What a nanobody needs to fit ribosomal protein bL21

The starting design is a nanobody that sits against two neighbouring patches of bacterial ribosomal protein bL21. Its CDR1 and CDR2 loops lean on a pair of strands, while CDR3 runs alongside the end of the target's chain. The structures and binding outcomes here are all computed, and none has been measured.

The target sequence: MYAIIETGGKQYRVSPGDVVEVEKLPQEEGAPVTFDRVLLVADGEKVQVGNPFLPGVTVKGTLLGQIKGKKIIVFKYRAKTNYRRKKGHRQRLSRVRIESIEG

The starting nanobody: EVQLVESGGGLVQPGGSLRLSCAASGFTFSVAAMAWFRQAPGKEREGVSGIRLLSGSTYYADSVKGRFTISSDNAKNTVYLQMNSLRPEDTAVYYCARMRTLSKNLLSAEYVAYWGKGTLVTVSS

In silico complex, binder last:
Amino acid sequence: MYAIIETGGKQYRVSPGDVVEVEKLPQEEGAPVTFDRVLLVADGEKVQVGNPFLPGVTVKGTLLGQIKGKKIIVFKYRAKTNYRRKKGHRQRLSRVRIESIEG
Amino acid sequence: EVQLVESGGGLVQPGGSLRLSCAASGFTFSVAAMAWFRQAPGKEREGVSGIRLLSGSTYYADSVKGRFTISSDNAKNTVYLQMNSLRPEDTAVYYCARMRTLSKNLLSAEYVAYWGKGTLVTVSS
């Protein structure tokens, strides 16, 4: 069984027991997390798709930690000079253990 | 409002059969998980059988496996428990339950969100 959730403008496939890295959430480490924007639930070959979300379906998790993602290099580009400027950036993420799909 | 209405209980001789029904309303049936629990006099409620309605996946307590069959009619928002080869130890109040979880143990009362009123089954000679 899995669900597709939407959080922070991104979609994630989640199953109970997964650890996922999502866009930063405001909760503290150890706090419960609820994802209520559930796009679909799949159980074996059967799928229920929301319109756009399944009413009454949630995904529960536990926030494990706040993390910074992989360092990425952002280039700034000036067309006339072909100039490139290097700037480091880290995506802010939250590690969440998926506990259950509830409905 | 969630409603779960059991029917089909009664008195039956050992070796007999009964079919319990649970008419459900007030929630999205097709993605729900439902179960039957029972409580014998002086005992705690125990899980008997569960079903995930999206897939039709079924679960049974060892004590009823092979004798009881859980099923559903999704068009009627109804769950059934077919009880065959009944024994005196099957005597209990049987409860329909809507589970709060889709992904955890459906035979654990810990995960029940709503209980039905119960229907009495008595197996006696």
């Amino acid at each position: 069984m899995y669900a597709i959730i939407e959080t922070g403008g991104k979609q994630y496939r989640v199953s109970p027991g997964d650890v996922v890295e999502v866009e930063k959430l405001p909760q503290e480490e150890g706090a419960p997390v609820t994802f209520d924007r559930v796009l679909l639930v799949a159980d074996g070959e059967k799928v229920q798709v929301g319109n756009p979300f399944l009413p009454g379906v949630t995904v529960k998790g536990t926030l494990l930690g706040q993390i910074k993602g992989k360092k990425i290099i952002v280039f700034k580009y000036r067309a006339k000079t072909n100039y490139r400027r290097k700037k480091g950036h880290r995506q802010r993420l939250s590690r969440v253990r998926i506990e259950s799909i509830e409905g | 409002e969630v409603q779960l209405v059991e029917s089909g209980g009664g008195l039956v001789q050992p070796g007999g059969s009964l079919r319990l029904s649970c008419a459900a309303s007030g929630f999205t049936f097709s993605v729900a998980a439902m179960a039957w629990f029972r409580q014998a006099p002086g005992k705690e409620r125990e899980g008997v059988s569960g079903i995930r309605l999206l897939s039709g996946s079924t679960y049974y307590a060892d004590s009823v496996k092979g004798r009881f069959t859980i099923s559903s009619d999704n068009a009627k928002n109804t769950v059934y428990l077919q009880m065959n080869s009944l024994r005196p130890e099957d005597t209990a109040v049987y409860y329909c339950a809507r589970m709060r979880t889709l992904s955890k143990n459906l035979l654990s009362a810990e995960y029940v969100a709503y209980w039905g009123k119960g229907t009495l089954v008595t197996v006696s000679s």

Numbering runs sequentially along each chain and follows no antibody scheme. In CDR2, the binder's L54 rests on the target's V41, K46, V47 and Q48, while R52 forms a salt bridge with target D43. In CDR3, the binder's R100 and L102 make backbone hydrogen bonds to target G103 and I101. Each variant is compared with the parent sequence, the best design up to that point.

1. S30N and V31I alter CDR1, where S30 grazes the target's Q48 and V31 rests against it. Is this variant going to bind the target worse? No, it is predicted to bind better. N30 hydrogen-bonds to Q48, and I31 keeps the packing. Asparagine's longer reach may help, though neither replacement is tested alone. This becomes the parent sequence.

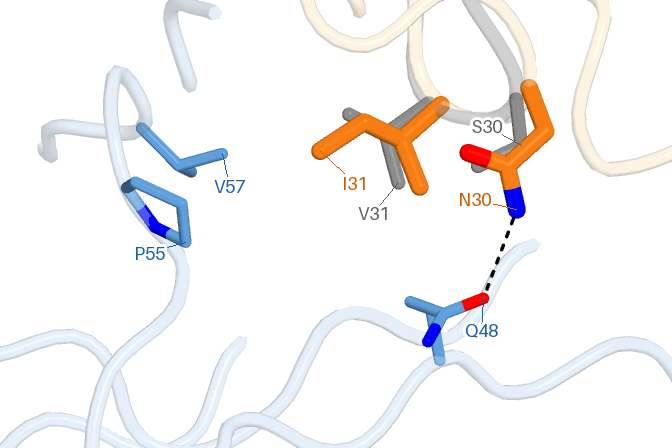
S30N and V31I near target Q48, P55 and V57, with old side chains gray, new ones orange and target residues blue. The close-ups each come from a single predicted structure, whose polar contacts are dashed; a bond that most other predictions lack is treated as absent in the text.

2. In CDR3, R98 hydrogen-bonds to the backbone of target G103, and R100 lies against target E102 while pairing backbones with G103. Would you expect R98Y with R100Y to help the binder engage? No, it should hinder engagement badly, and the variant finds no reliable position on the target. E102 and the chain's terminus are negatively charged, so losing both positive side chains plausibly hurts.

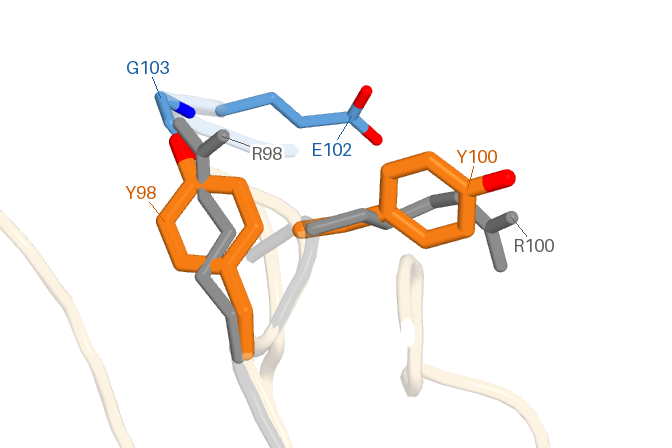
R98Y and R100Y laid onto the parent's pose beside target E102 and G103.

3. T28I changes a CDR1 residue that only brushes target P55, and L54Q changes the leucine resting on target V41, K46 and Q48. Is binding lost? Yes, predicted binding declines steeply, and the docking becomes uncertain. L54Q is the likelier cause, since it puts a polar amide against a valine and the hydrocarbon stems of its neighbours.

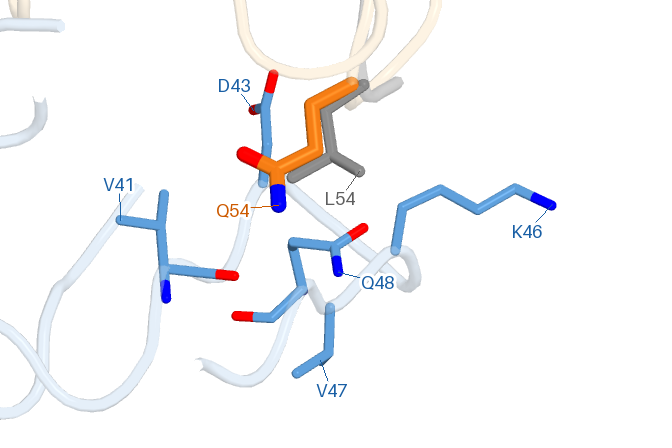
L54Q laid onto the parent's pose among target V41, D43, K46, V47 and Q48.

4. L54K replaces that same leucine, and L102P replaces the CDR3 leucine that contacts target M1, I101, E102 and G103. Gain, loss or no change? A large predicted loss, with no convincing complex. Either replacement could be responsible. Lysine brings positive charge near target K46, and proline lacks the backbone NH that may be needed for pairing with I101.

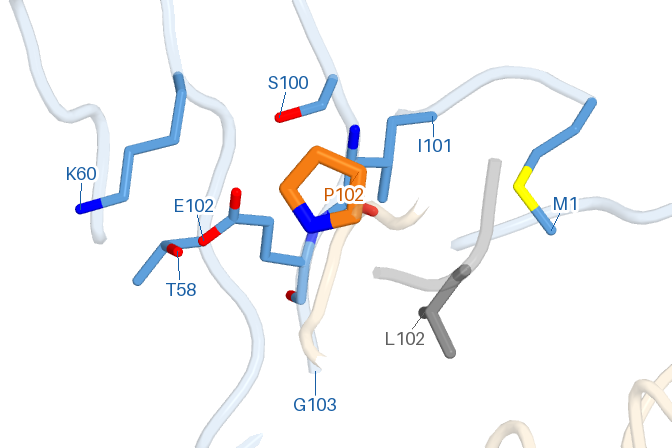
L102P laid onto the parent's pose near target M1, S100, I101, E102 and G103.

5. I31L, R52G and L54A alter the residues that meet target Q48, D43 and the V41 patch, respectively. Will this variant bind worse? Yes, much worse in the prediction, which cannot place it with confidence. Glycine cannot form the salt bridge and alanine covers far less surface than leucine, so CDR2 probably loses much of its grip.

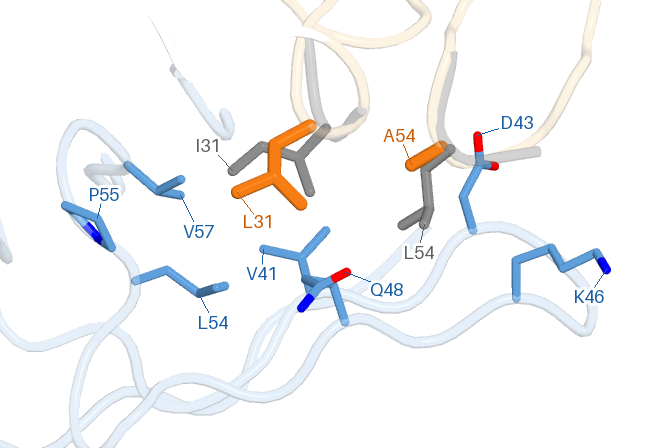
I31L and L54A laid onto the parent's pose near target V41, D43, K46, Q48, P55 and V57.

6. L54Q is now paired with R100Y, changing the side chains that sit by target V41 and E102. Would you expect this to help? No, modelled engagement is far poorer, and no dependable pose emerges. Both patches are disturbed together. The result shows that a collapse can happen with T28 and R98 intact, but it does not separate these two replacements.

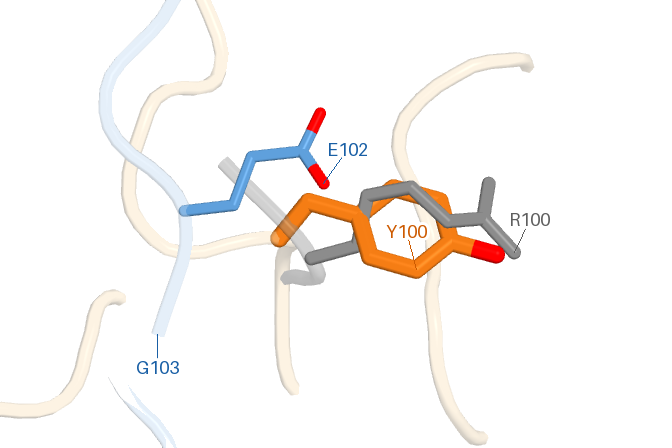
R100Y laid onto the parent's pose next to target E102 and G103.

7. R98L and R100G replace the arginines that hydrogen-bond to target G103. Is binding lost here? Yes, it is predicted to fall sharply, again without a settled pose. Aromatic, aliphatic and absent side chains have now fared alike at this pair, which suggests that the missing charge matters. Glycine may also loosen the loop.

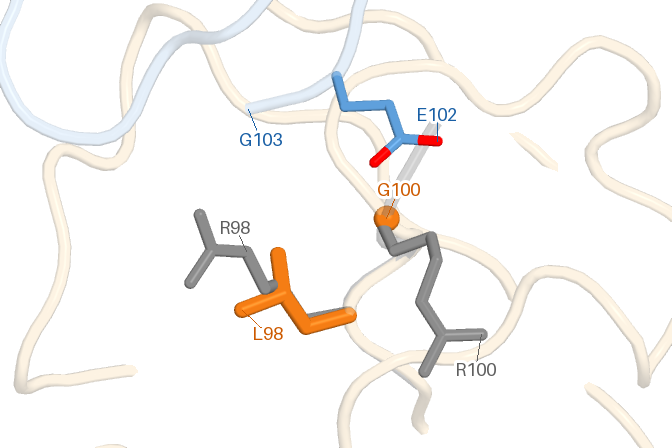
R98L and R100G laid onto the parent's pose beside target E102 and G103.

8. I31V restores the original valine beside target Q48, while S103D and N105D add acids to CDR3. S103 hydrogen-bonds to the backbone of target I101, and N105 has no lasting contact. Gain, loss or no change? A predicted gain. V31 still meets Q48, and D103 keeps the hydrogen bond while nestling against target P16 and S100. The binder's R100 gains a salt bridge with target E102, which T101 now touches too. D105 stays out of contact. CDR3 seems better seated, though the credit cannot be divided. All three replacements enter the parent sequence.

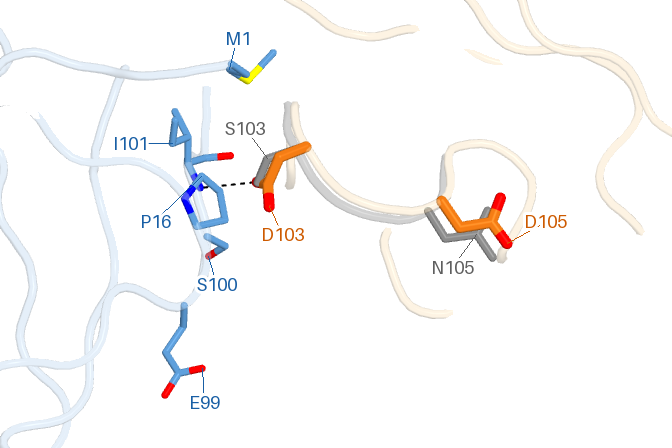
S103D and N105D with target M1, P16, E99, S100 and I101.

9. T28R, L54F and S55D change the threonine near target P55, the leucine over target V41 and the serine that hydrogen-bonds to target D43. Is this variant going to bind worse? Yes, far worse by prediction. R28 reaches P55, and F54 meets V41 and Q48 but loses K46. D55 leaves D43 for K46. The binder's N30 and V31 lose Q48, and R100 loses its backbone bond to G103. A bulky ring, or an acid repelled by D43, may be shifting the whole binder.

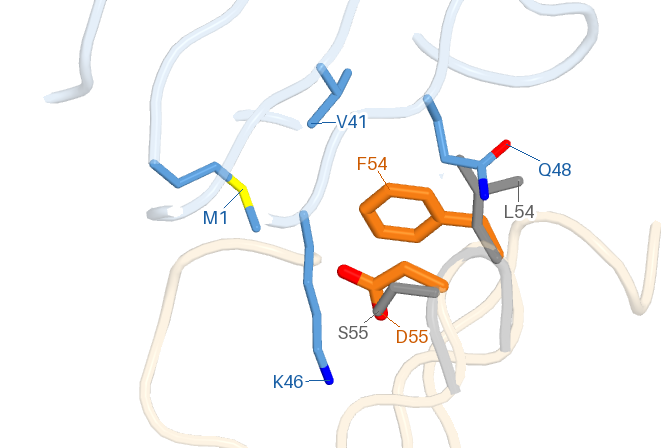
L54F and S55D near target M1, V41, K46 and Q48, with the parent laid onto the new pose.

10. A32 in CDR1 skims target G103, R100 forms the salt bridge with target E102, and L102 lies against target M1 and the last residues of the chain. Would you expect A32L, R100L and L102G to help? No, they should hinder engagement. L32 reaches I101, E102 and G103, and L100 keeps the backbone bond, but the salt bridge is gone. G102 makes only glancing contact with M1 and no longer pairs with I101. The new packing apparently cannot repay those losses.

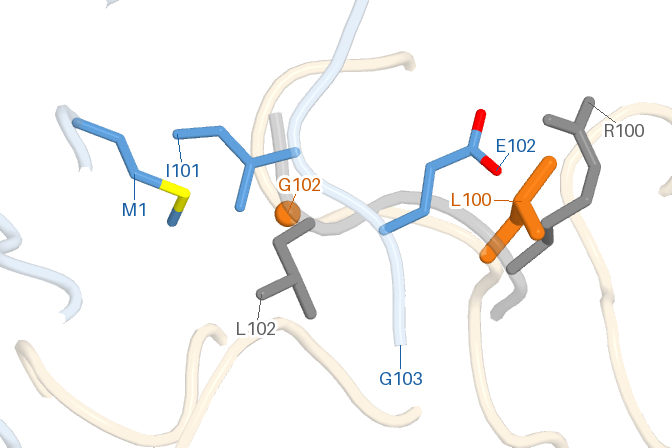
R100L and L102G beside target M1, I101, E102 and G103.

11. S55R replaces the serine bonded to target D43, and L102F replaces the leucine beside target M1. Is binding lost? Yes, computed binding declines. F102 keeps the leucine's contacts and adds target V57. R55 touches D43 without a hydrogen bond, while the binder's R52 loses its salt bridge there and L54 loses Q48. The second arginine may be crowding out the first.

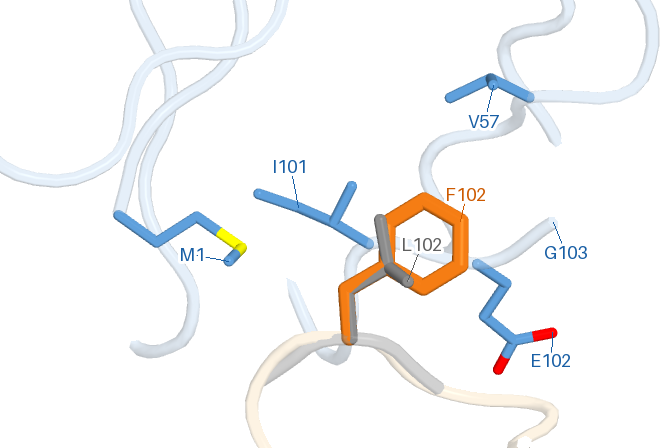
L102F among target M1, V57, I101, E102 and G103.

12. T28V alters the residue at the edge of target P55, and L54S alters the leucine on target V41, K46 and Q48. Gain, loss or no change? A heavy predicted loss. V28 remains peripheral, and S54 only grazes Q48. Although the binder's S57 finds target D43, N30 and V31 lose Q48 and R100 loses its backbone bond to G103. Serine is probably too small and polar to hold the binder in place.

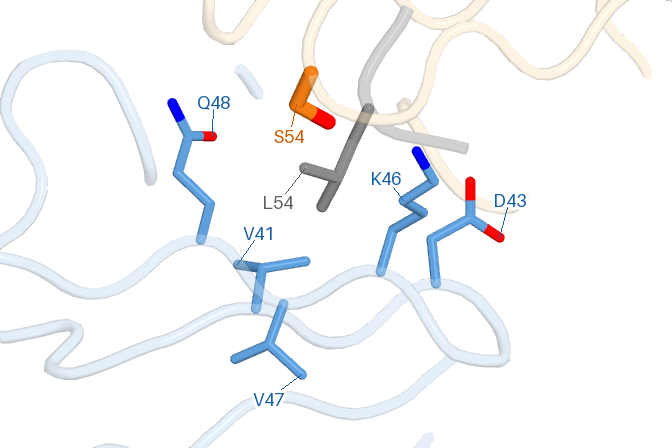
L54S facing target V41, D43, K46, V47 and Q48.

13. L53T in CDR2 and A113G in CDR3 change residues that have no persistent contact with the target. Does this variant bind worse? No, it is predicted to bind better. Neither new residue touches the target consistently. The binder's V31 gains target V41, while N30 loses its hydrogen bond to Q48 and L102 loses E102 and G103. These contacts do not explain the improvement, which may come from a change in loop shape. Both replacements pass into the parent sequence.

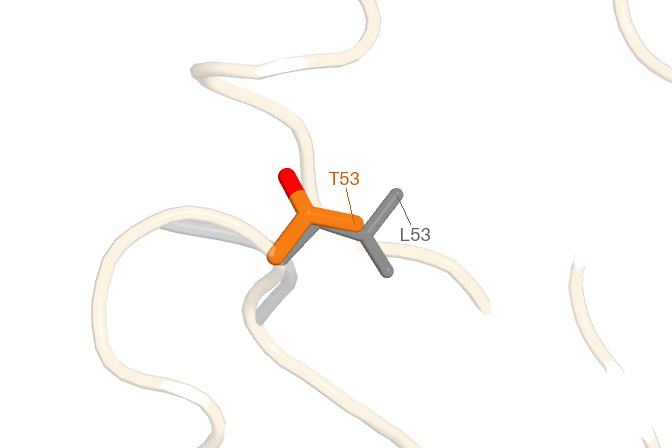
L53T, with no target residue close enough to be drawn.

14. R52 now touches target M1 as well as D43, L54 spans target V41, D43 and K46 through Q48, and D103 sits by target P16 and S100. Would you expect R52Y, L54M and D103T to help? No, predicted engagement suffers greatly, and the pose is unreliable. Methionine is a mild substitute for leucine, but tyrosine cannot form the salt bridge, so L54M cannot be judged on its own.

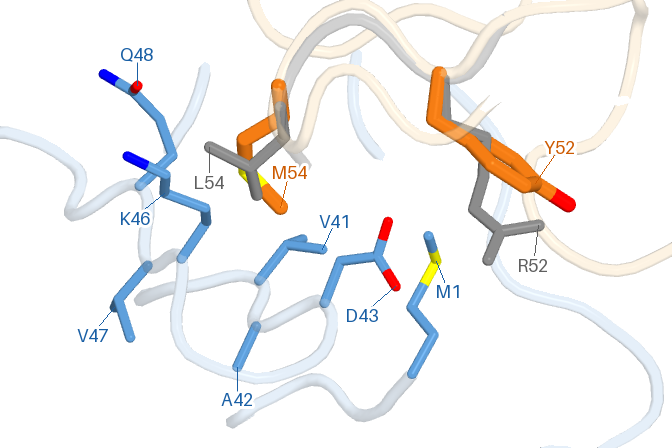
R52Y and L54M near target M1, V41, D43, K46, V47 and Q48.

15. L102F is paired with S108N. L102 rests on target M1 and I101, while S108 makes no regular contact. Is binding lost? Yes, it declines in the prediction. F102 keeps the backbone bond and adds target V57, E102 and G103, and N108 stays clear. The extra contacts do not account for a decline. Since both variants carrying F102 fare worse, the ring may be an awkward fit.

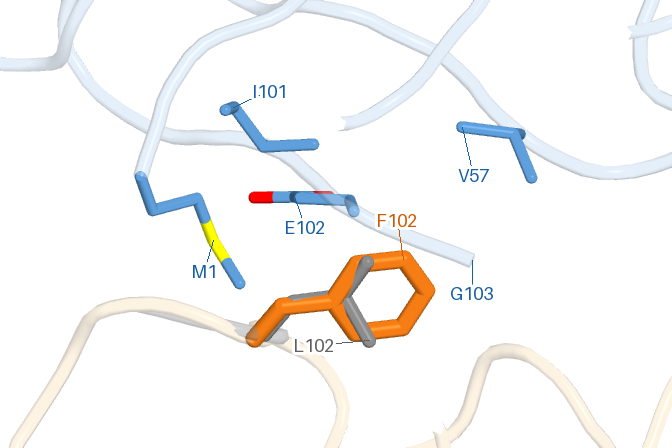
L102F with target M1, V57, I101, E102 and G103.

16. L54D, L102W and D103F change the residues lying on the target's V41 patch, on M1 and I101, and on P16 and S100, respectively. Gain, loss or no change? A large predicted loss, with no trustworthy pose. D54 would put an acid on a hydrophobic patch next to target D43, and the large rings may crowd the CDR3 pairing.

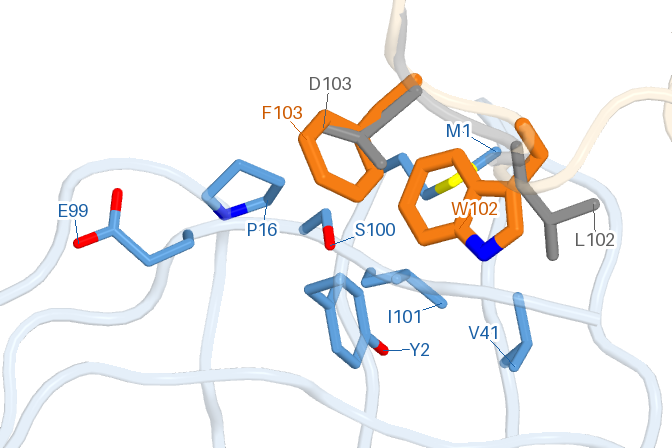
L102W and D103F laid onto the parent's pose near target M1, P16, E99, S100 and I101.

The best design overall is variant 13, which differs from the start by S30N, L53T, S103D, N105D and A113G. It is predicted to bind far better than the starting nanobody, with moderate confidence in the modelled interface.

Its sequence: EVQLVESGGGLVQPGGSLRLSCAASGFTFNVAAMAWFRQAPGKEREGVSGIRTLSGSTYYADSVKGRFTISSDNAKNTVYLQMNSLRPEDTAVYYCARMRTLDKDLLSAEYVGYWGKGTLVTVSS

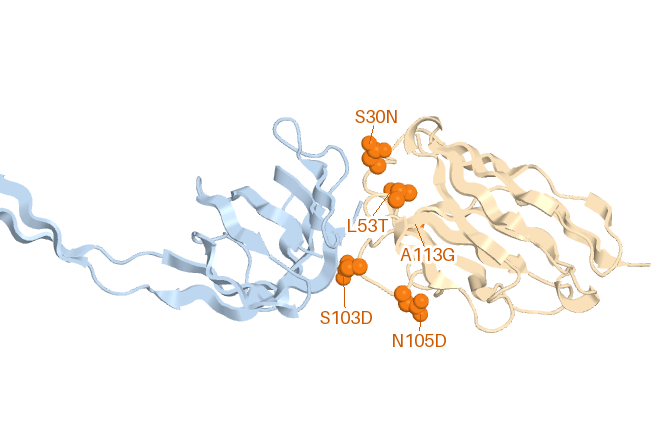
The final complex, with the target pale blue, the binder pale orange and side chains that differ from the start as orange spheres.

So what does bL21 want? On the strands around target V41 and Q48, the predictions favor leucine at binder position 54, with valine or isoleucine at 31. Every variant that replaces L54 fares far worse, although each carries other replacements too. Target D43 is best served by the salt bridge from R52 and a hydrogen bond from the small S55, and variants with arginine or aspartate at 55 do worse.

At the target's C-terminus, the predictions favor backbone pairing supported by well-matched side chains: arginines at binder positions 98 and 100 for target G103 and E102, leucine at 102 against target M1 and I101, and aspartate at 103 beside target P16 and S100. They argue against removing those arginines, or putting proline, glycine or an aromatic ring at 102. More contact does not always mean better predicted binding, and the gains here come from modest changes around an intact set of anchors.